A minibinder against an Asp23/Gls24 family protein

A leucine in a loop near the start of the target chain marks this binding site, which continues across neighbouring helices. The target is an Asp23/Gls24 family envelope stress response protein from an Oscillospiraceae bacterium, and the binder is a helical miniprotein of 66 residues. All structures and binding effects here are predictions, not measurements.

Target sequence: MSDYNNFSSGLTISEEVIATIAINAAKDVEGVVDLGNRPTDVYTAFKINADNLKHVKVTLSDYDIKLQVFLILSSSAQIPEVSVAVQNAIKSAVQNMTGRLVTKVDVTITGISDDIPELVAPAEPKDI

Starting binder: SKDEEYKEMWKLIAKIVKEYIKDPDKAQEIANKFFVEYLKNPFKSKKAKEAFLAFIKAFVKLLEEQ

This is the structural model for those sequences.
């Protein structure tokens, strides 16, 4: 009889850990420059103090995990191929770490950049 | 493998935190916070990994000895 929580030592990993694993997996795929972020609403962004949850939406149920990841790709990336590679990498990494089924990995491309994430960051307002 | 390294590191962090933090909700929060920090910058050297684990142990031990 297998142990369904073979990974856990009586503690379980959080949504933030799952998001971080997904980010690491996505960044390892050729063509991914960085993660994108889209504040979906101010209340959610204020309530969540974890940076990585702004890049990955994690939906947990009793039976599965669903993920949505926001990416910035290289201008040379072949979007369909990179998107599939990211989906597979995230599914494999999260399933291996959690022992739980990942049934959906949505990839949303929020930007295209030429491997210089710092050039994208200066759009941030400085008056605060 | 990277997957096996992550699993091993989680087990080590969880073991250390549970040893000193008796409140299960606090243990959950602390262990996951440290694991997120590890995942952001997975250590390449065994020495850096050992230093991180030693830091976690010192931190949680101090919290429970108050």
């Amino acid at each position: 009889m297998s142990d369904y929580n073979n990974f856990s030592s009586g503690l379980t990993i959080s949504e933030e850990v799952i998001a971080t694993i997904a980010i690491n997996a996505a960044k390892d795929v050729e063509g991914v420059v960085d993660l994108g972020n889209r504040p979906t609403d101010v209340y959610t962004a204020f309530k969540i103090n974890a940076d990585n949850l702004k890049h990955v939406k994690v939906t947990l149920s009793d039976y599965d995990i669903k993920l949505q990841v926001f990416l910035i790709l290289s201008s040379s990336a072949q979007i369909p191929e990179v998107s599939v590679a990211v989906q597979n990498a995230i599914k494999s990494a999260v399933q291996n770490m959690t022992g739980r089924l990942v049934t959906k990995v949505d990839v949303t491309i929020t930007g295209i950049s030429d491997d210089i994430p710092e050039l994208v960051a200066p759009a941030e307002p400085k008056d605060i | 493998s990277k997957d096996e390294e992550y699993k091993e590191m989680w087990k080590l962090i969880a073991k250390i935190v549970k040893e000193y933090i008796k409140d299960p909700d606090k243990a959950q929060e602390i262990a996951n916070k440290f694991f997120v920090e590890y995942l952001k910058n997975p250590f390449k050297s065994k020495k850096a990994k050992e230093a991180f684990l030693a830091f976690i142990k010192a931190f949680v031990k101090l919290l429970e000895e108050q």

That leucine, target Leu11, meets the binder's first and second helices. Each variant is made from, and compared with, the best design so far, called the incumbent.

V36S replaces a valine in binder helix 2 that rests against target Glu16 and Val17. When introduced into this binder, it is predicted to impair binding severely. The variant has no reliable placement on the target, plausibly because small, polar serine cannot supply valine's nonpolar packing.

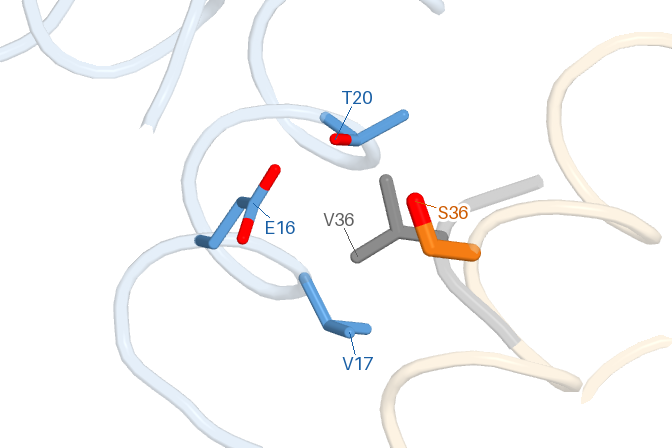
V36S near target Glu16, Val17 and Thr20, with the old side chain gray, the new one orange and target residues blue. Throughout, dashed lines are the polar contacts of just the one model drawn; the text counts only contacts that most of the models share.

F35M, L39I and K40Y alter helix 2 together. Binder Phe35 contacts target Val17 and Met97, Leu39 covers target Thr20 and Ile21 while its backbone hydrogen-bonds to Asn24, and Lys40 grazes target Thr20 and Asn52. Once they are introduced, the modelled interaction weakens sharply. Reshaped hydrophobic side chains may fit poorly, but no single mutation can be blamed.

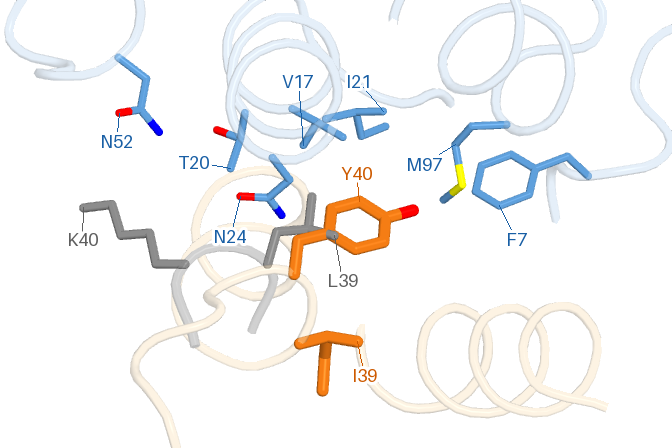
K40Y and L39I overlaid on the incumbent's pose, near target Thr20, Ile21, Asn24 and Asn52.

A14L enlarges a helix 1 alanine that touches target Leu11. It counts as a heavy loser for predicted binding. No dependable complex emerges, and a likely explanation is that the space beside Leu11 fits a methyl group but not a leucine.

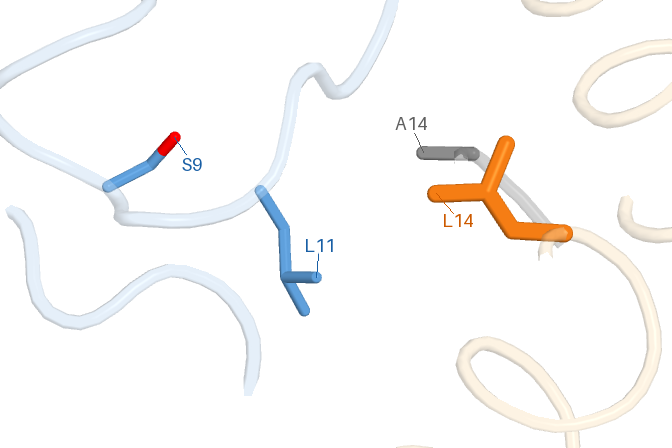
A14L beside target Ser9 and Leu11.

W10Y changes the helix 1 tryptophan lying against target Phe7, Leu11, Thr12, Ile13 and Met97. In this binder, the mutation is expected to impair binding. Tyrosine's contacts are uncertain, but its single ring probably covers less of this largely nonpolar patch.

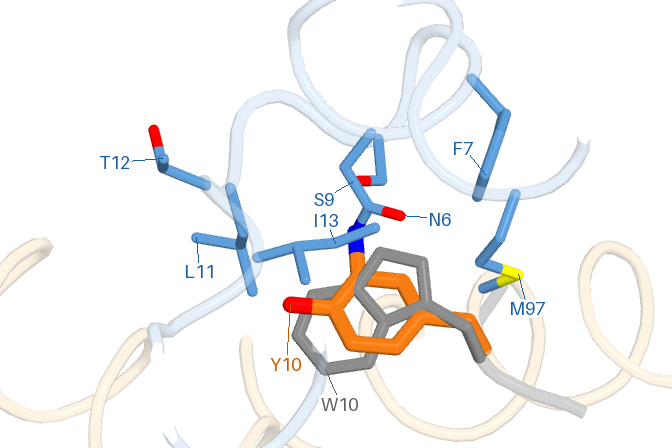
W10Y among target Phe7, Leu11, Thr12, Ile13 and Met97.

Q28E acts on a helix 2 glutamine that sits against target Leu11 and Thr12 and hydrogen-bonds to the backbone and side chain of Thr12. Once it is introduced, the predicted interaction strengthens, and this variant becomes the incumbent. Glu28 keeps the packing and the backbone bond but loses the side-chain bond. A carboxylate may accept the remaining bond more strongly, though the contacts alone do not explain the gain.

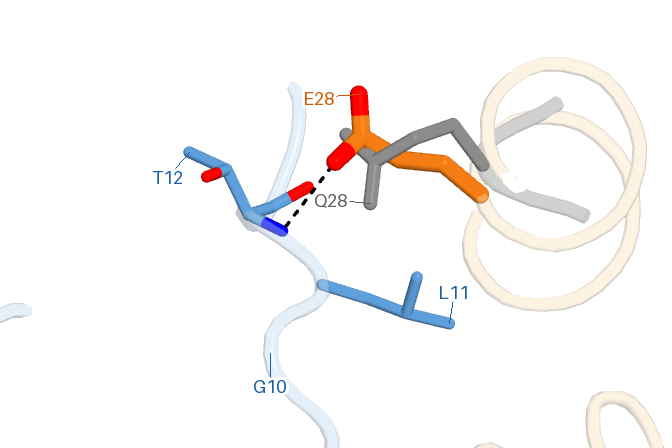
Q28E beside target Gly10, Leu11 and Thr12.

K18W and E28W place tryptophans along the target loop. Binder Lys18, in helix 1, touches target Ser9 and Leu11 and bonds to the Ser9 backbone, while binder Glu28 holds the Thr12 backbone. The pair is a major loser for computed binding. The binder finds no convincing position, perhaps because bulky rings displace those polar contacts.

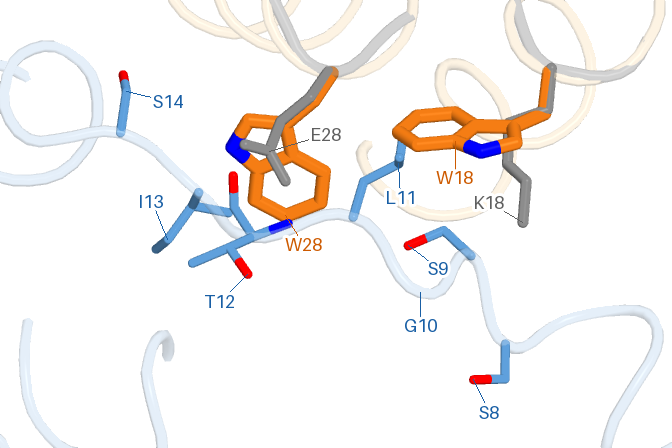
E28W and K18W overlaid on the incumbent's pose, near target Ser9, Leu11 and Thr12.

E28H alone exchanges the glutamate lying against target Leu11 and Thr12. When introduced, it greatly impairs predicted binding. The new contacts are unresolved, but a short, rigid histidine may miss the backbone bond that both glutamine and glutamate reach.

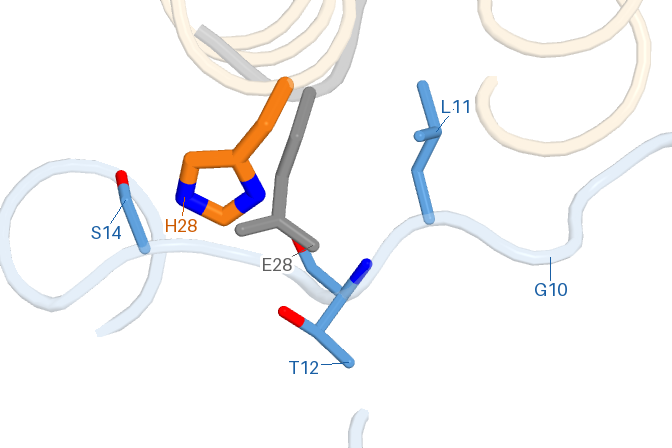
E28H near target Leu11, Thr12 and Ser14.

The next variant combines W10N with E28H. In the incumbent, Trp10 contacts target Leu11, Ile13 and Met97, and Glu28 bonds to target Thr12. With both mutations present, the modelled interaction weakens greatly and its geometry is uncertain. E28H is damaging by itself, so the cost of removing the aromatic ring cannot be separated out.

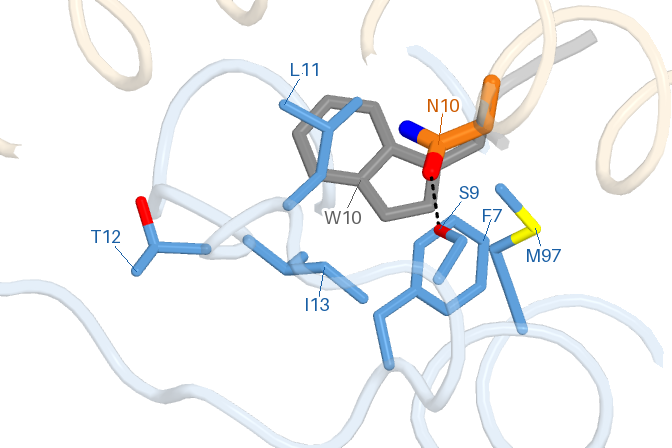
W10N among target Phe7, Leu11, Ile13 and Met97.

K7F, E28L and L39E span both helices. Binder Lys7 leans on target Asn96 and Met97 and bonds to the Asn96 backbone, Glu28 holds target Thr12, and Leu39 covers target Thr20 and Ile21. The set is a predicted loser by a wide margin, with no trustworthy pose. Lost hydrogen bonding and a charge placed against nonpolar Ile21 could each contribute.

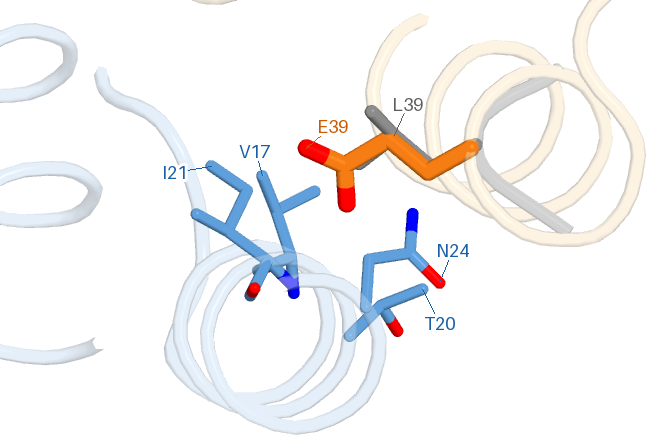
L39E overlaid on the incumbent's pose, near target Val17, Thr20, Ile21 and Asn24.

E28R and K40Y reverse the binder's charge beside target Thr12 and replace the lysine that skims target Thr20 and Asn52. Introduced together, they are predicted to impair binding badly. No clear arrangement results. Arginine cannot accept a hydrogen bond as glutamate does, which may matter, although K40Y could share responsibility.

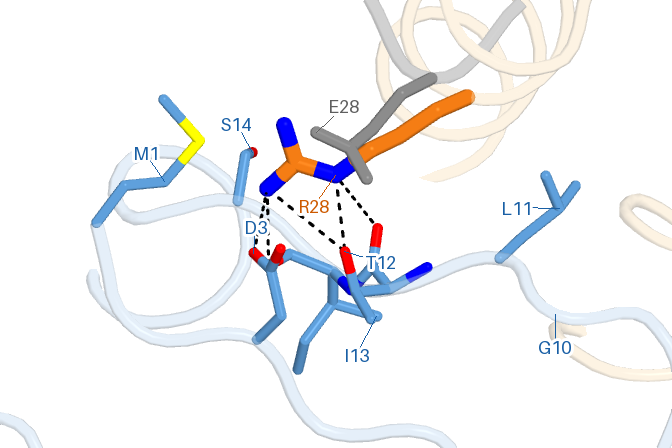
E28R near target Gly10, Leu11, Thr12 and Ser14.

D3Q, K18D and N32Y all change polar contacts. Binder Asp3, in helix 1, bonds to target Asn96, and Lys18 to target Ser9. Binder Asn32, in helix 2, nestles against target Ile13, Ser14 and Val17, bonding to the Thr12 and Ser14 backbone and the Ser14 hydroxyl. Once the mutations are made, the computed interaction weakens drastically. The new contacts are unknown, and a tyrosine crowding the asparagine's niche is one possible cause.

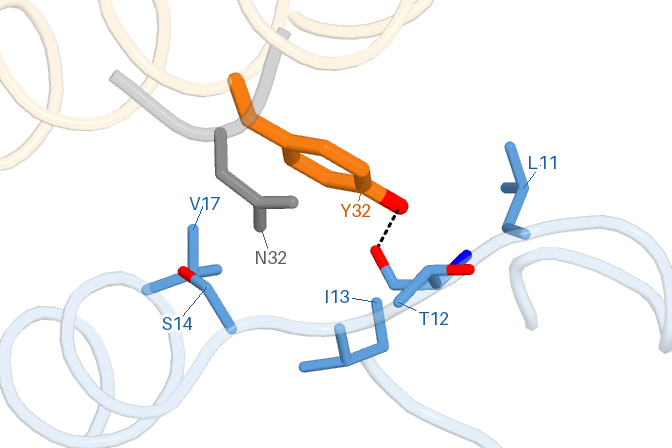
N32Y beside target Thr12, Ile13, Ser14 and Val17.

K2R and P42S change a helix 1 lysine that forms a salt bridge with target Asp28 and a loop proline with no lasting target contact. The pair is a winner for predicted binding, and both join Q28E in the incumbent. Arg2 keeps the salt bridge, while Ser42 gains no steady contact. Arginine may pair better with the carboxylate, or serine may relax the binder's loop; the contacts do not decide.

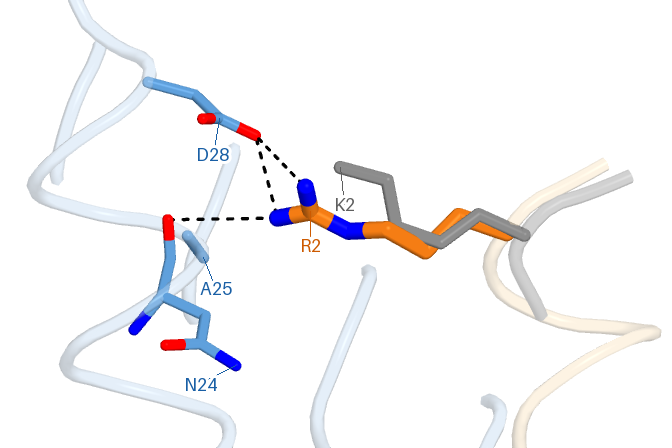
K2R near target Asn24, Ala25 and Asp28.

D3Y and N32Q replace the aspartate bonded to target Asn96 and the asparagine bonded to target Thr12 and Ser14. When introduced, they strongly impair modelled binding. Tyr3 lies against target Ala93, Asn96 and Met97, and Gln32 keeps the hydrogen bonds but leaves target Ile13 and Val17. Binder Trp10 also loses Ile13 and Met97, and binder Tyr6 trades its bond to target Asn24 for contact with Met97. The longer glutamine may push the surfaces apart, though it is not tested alone.

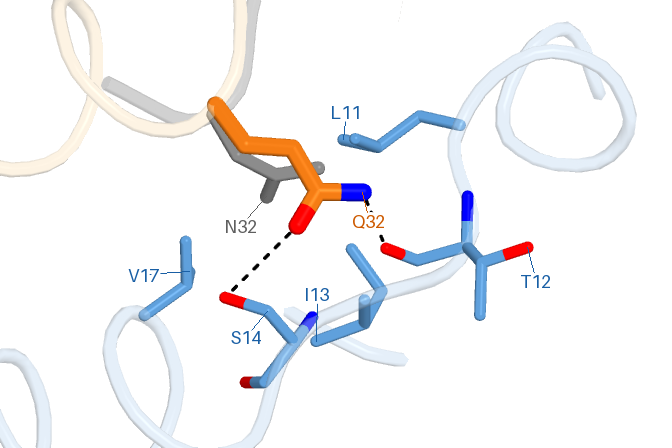
N32Q beside target Thr12, Ile13, Ser14 and Val17.

W10Y returns on the current incumbent, where the tryptophan touches target Leu11, Ile13 and Met97. Once it is introduced, the predicted interaction weakens sharply. Tyr10 retains Ile13 and Met97 but not Leu11. Binder Glu28 gains a bond to target Thr12, while binder Tyr6 and Asn32 lose bonds to the Asn24 and Ser14 side chains. The larger indole seems to help seat the wider interface.

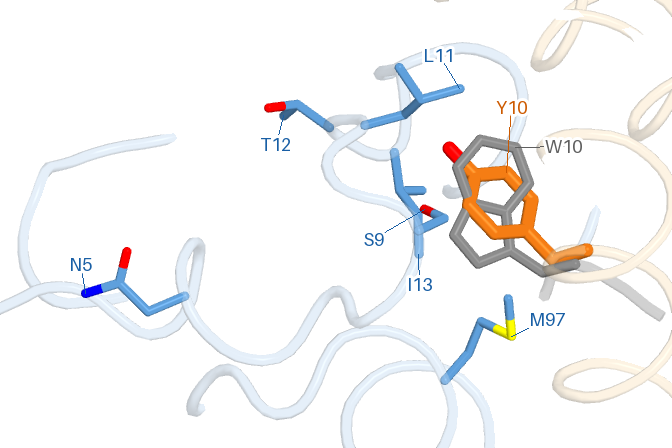
W10Y near target Leu11, Thr12, Ile13 and Met97.

D3H, N32I and V36F change the binder's contacts with, respectively, target Asn96, the stretch from Thr12 to Ser14, and Glu16 and Val17. The combination ranks as a severe loser for expected binding and yields no credible complex. Isoleucine cannot make asparagine's side-chain hydrogen bonds and phenylalanine may be too large, but the effects are entangled.

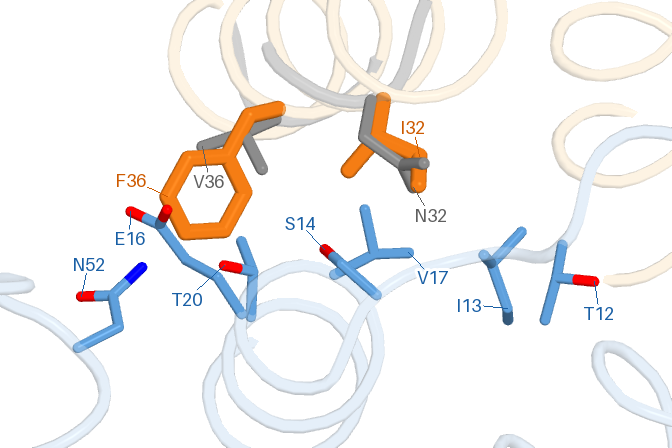
N32I and V36F overlaid on the incumbent's pose, near target Thr12, Ser14, Glu16 and Val17.

R2N and D3S shorten the binder residues that pair with target Asp28 and Asn96. Placed in this binder, they are predicted to impair binding. Asn2 has no persistent target contact and Ser3 only brushes Asn96, which suggests that this end of helix 1 loses its grip.

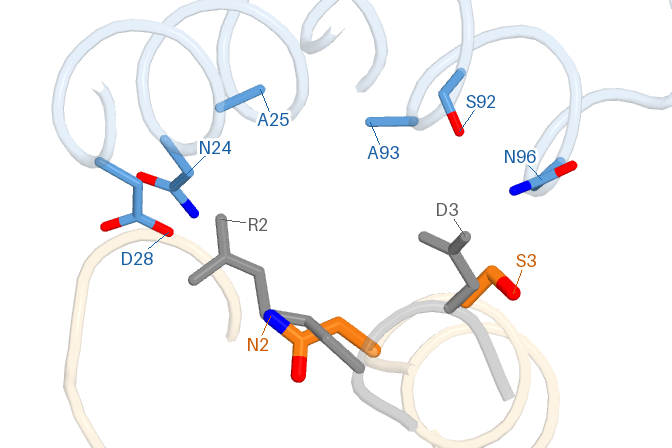
D3S and R2N near target Asp28, Ala93 and Asn96.

V36R puts a positive charge where the binder's valine meets target Glu16 and Val17. Once it is introduced, the computed interaction weakens greatly. Arg36 forms a salt bridge with Glu16 but gives up the valine's packing. Binder Lys7 also slips off target Met97, although Trp10 and Glu28 gain contact with target Thr12. As with serine, polar chemistry appears to be a poor substitute for a compact hydrophobic fit.

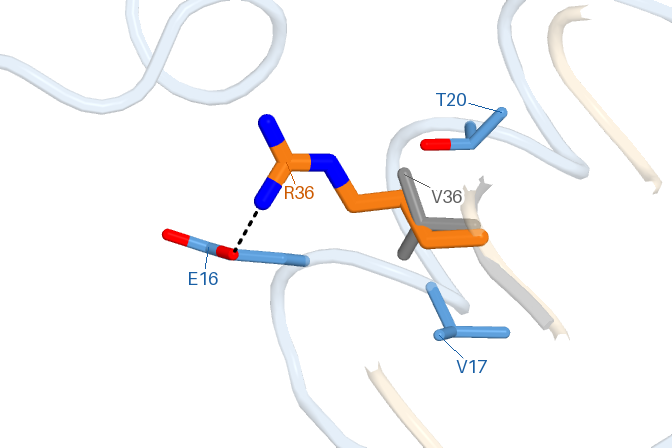
V36R beside target Glu16, Val17 and Thr20.

D3I, K15E and K18L all fall in helix 1. Binder Asp3 bonds to target Asn96, Lys15 has no regular target contact, and Lys18 touches target Ser9 and Leu11 and bonds to the Ser9 backbone. The set is a winner for predicted binding and becomes the incumbent. Ile3 lies against target Ala93, Asn96 and Met97, and Leu18 keeps the lysine's packing without its bond. Binder Tyr6 reaches Met97, Lys7 adds a bond to Asn96, and Trp10 exchanges Met97 for Thr12. Nonpolar packing probably outweighs the lost hydrogen bonds, but no mutation can be credited alone.

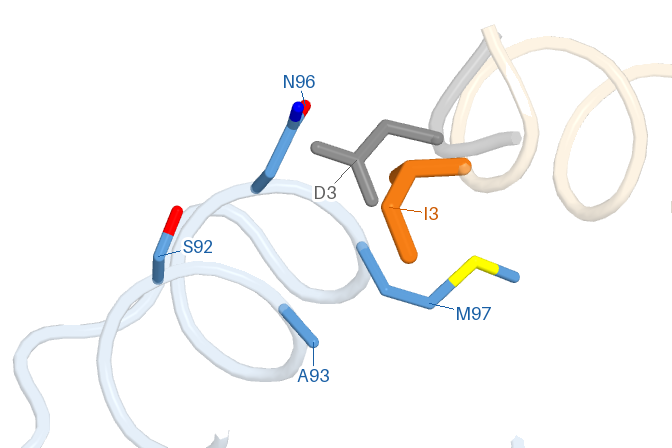
D3I near target Ser92, Ala93, Asn96 and Met97.

This incumbent is the best design overall, carrying K2R, D3I, K15E, K18L, Q28E and P42S. It is predicted to bind far better than the starting binder, and its interface is modelled with confidence.

Final binder: SRIEEYKEMWKLIAEIVLEYIKDPDKAEEIANKFFVEYLKNSFKSKKAKEAFLAFIKAFVKLLEEQ

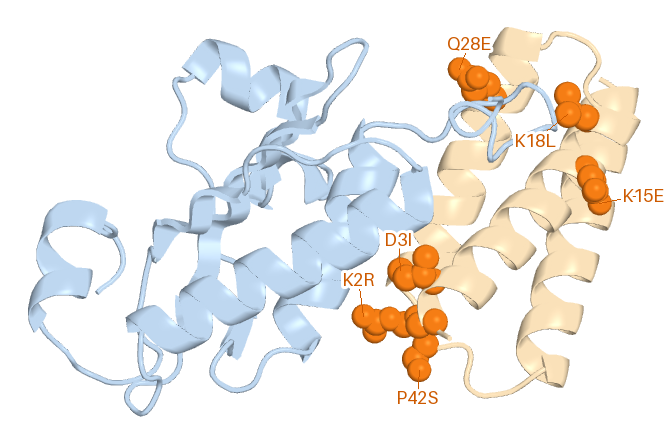
The final complex, with the target pale blue, the binder pale orange and side chains that differ from the start as orange spheres.

The predictions favor a binder that covers the target's nonpolar surface while hydrogen-bonding to its loop backbone. The packing calls for tryptophan at binder position 10, against target Leu11 and Ile13, and a compact hydrophobe such as valine at 36, against Val17. Binder Phe35 and Leu39 extend this surface, though neither is tested alone. The loop bonds come from glutamate at 28, preferred to glutamine, and asparagine at 32, whose replacements all fare poorly in combined variants. At the edges, grouped mutations support arginine at 2 facing target Asp28, isoleucine at 3 near Ala93 and Met97, and leucine at 18 beside Leu11.

The predictions argue against shrinking binder Trp10, enlarging Ala14 to leucine, placing histidine at 28, or putting a polar or charged side chain at 36, even one that offers a new salt bridge.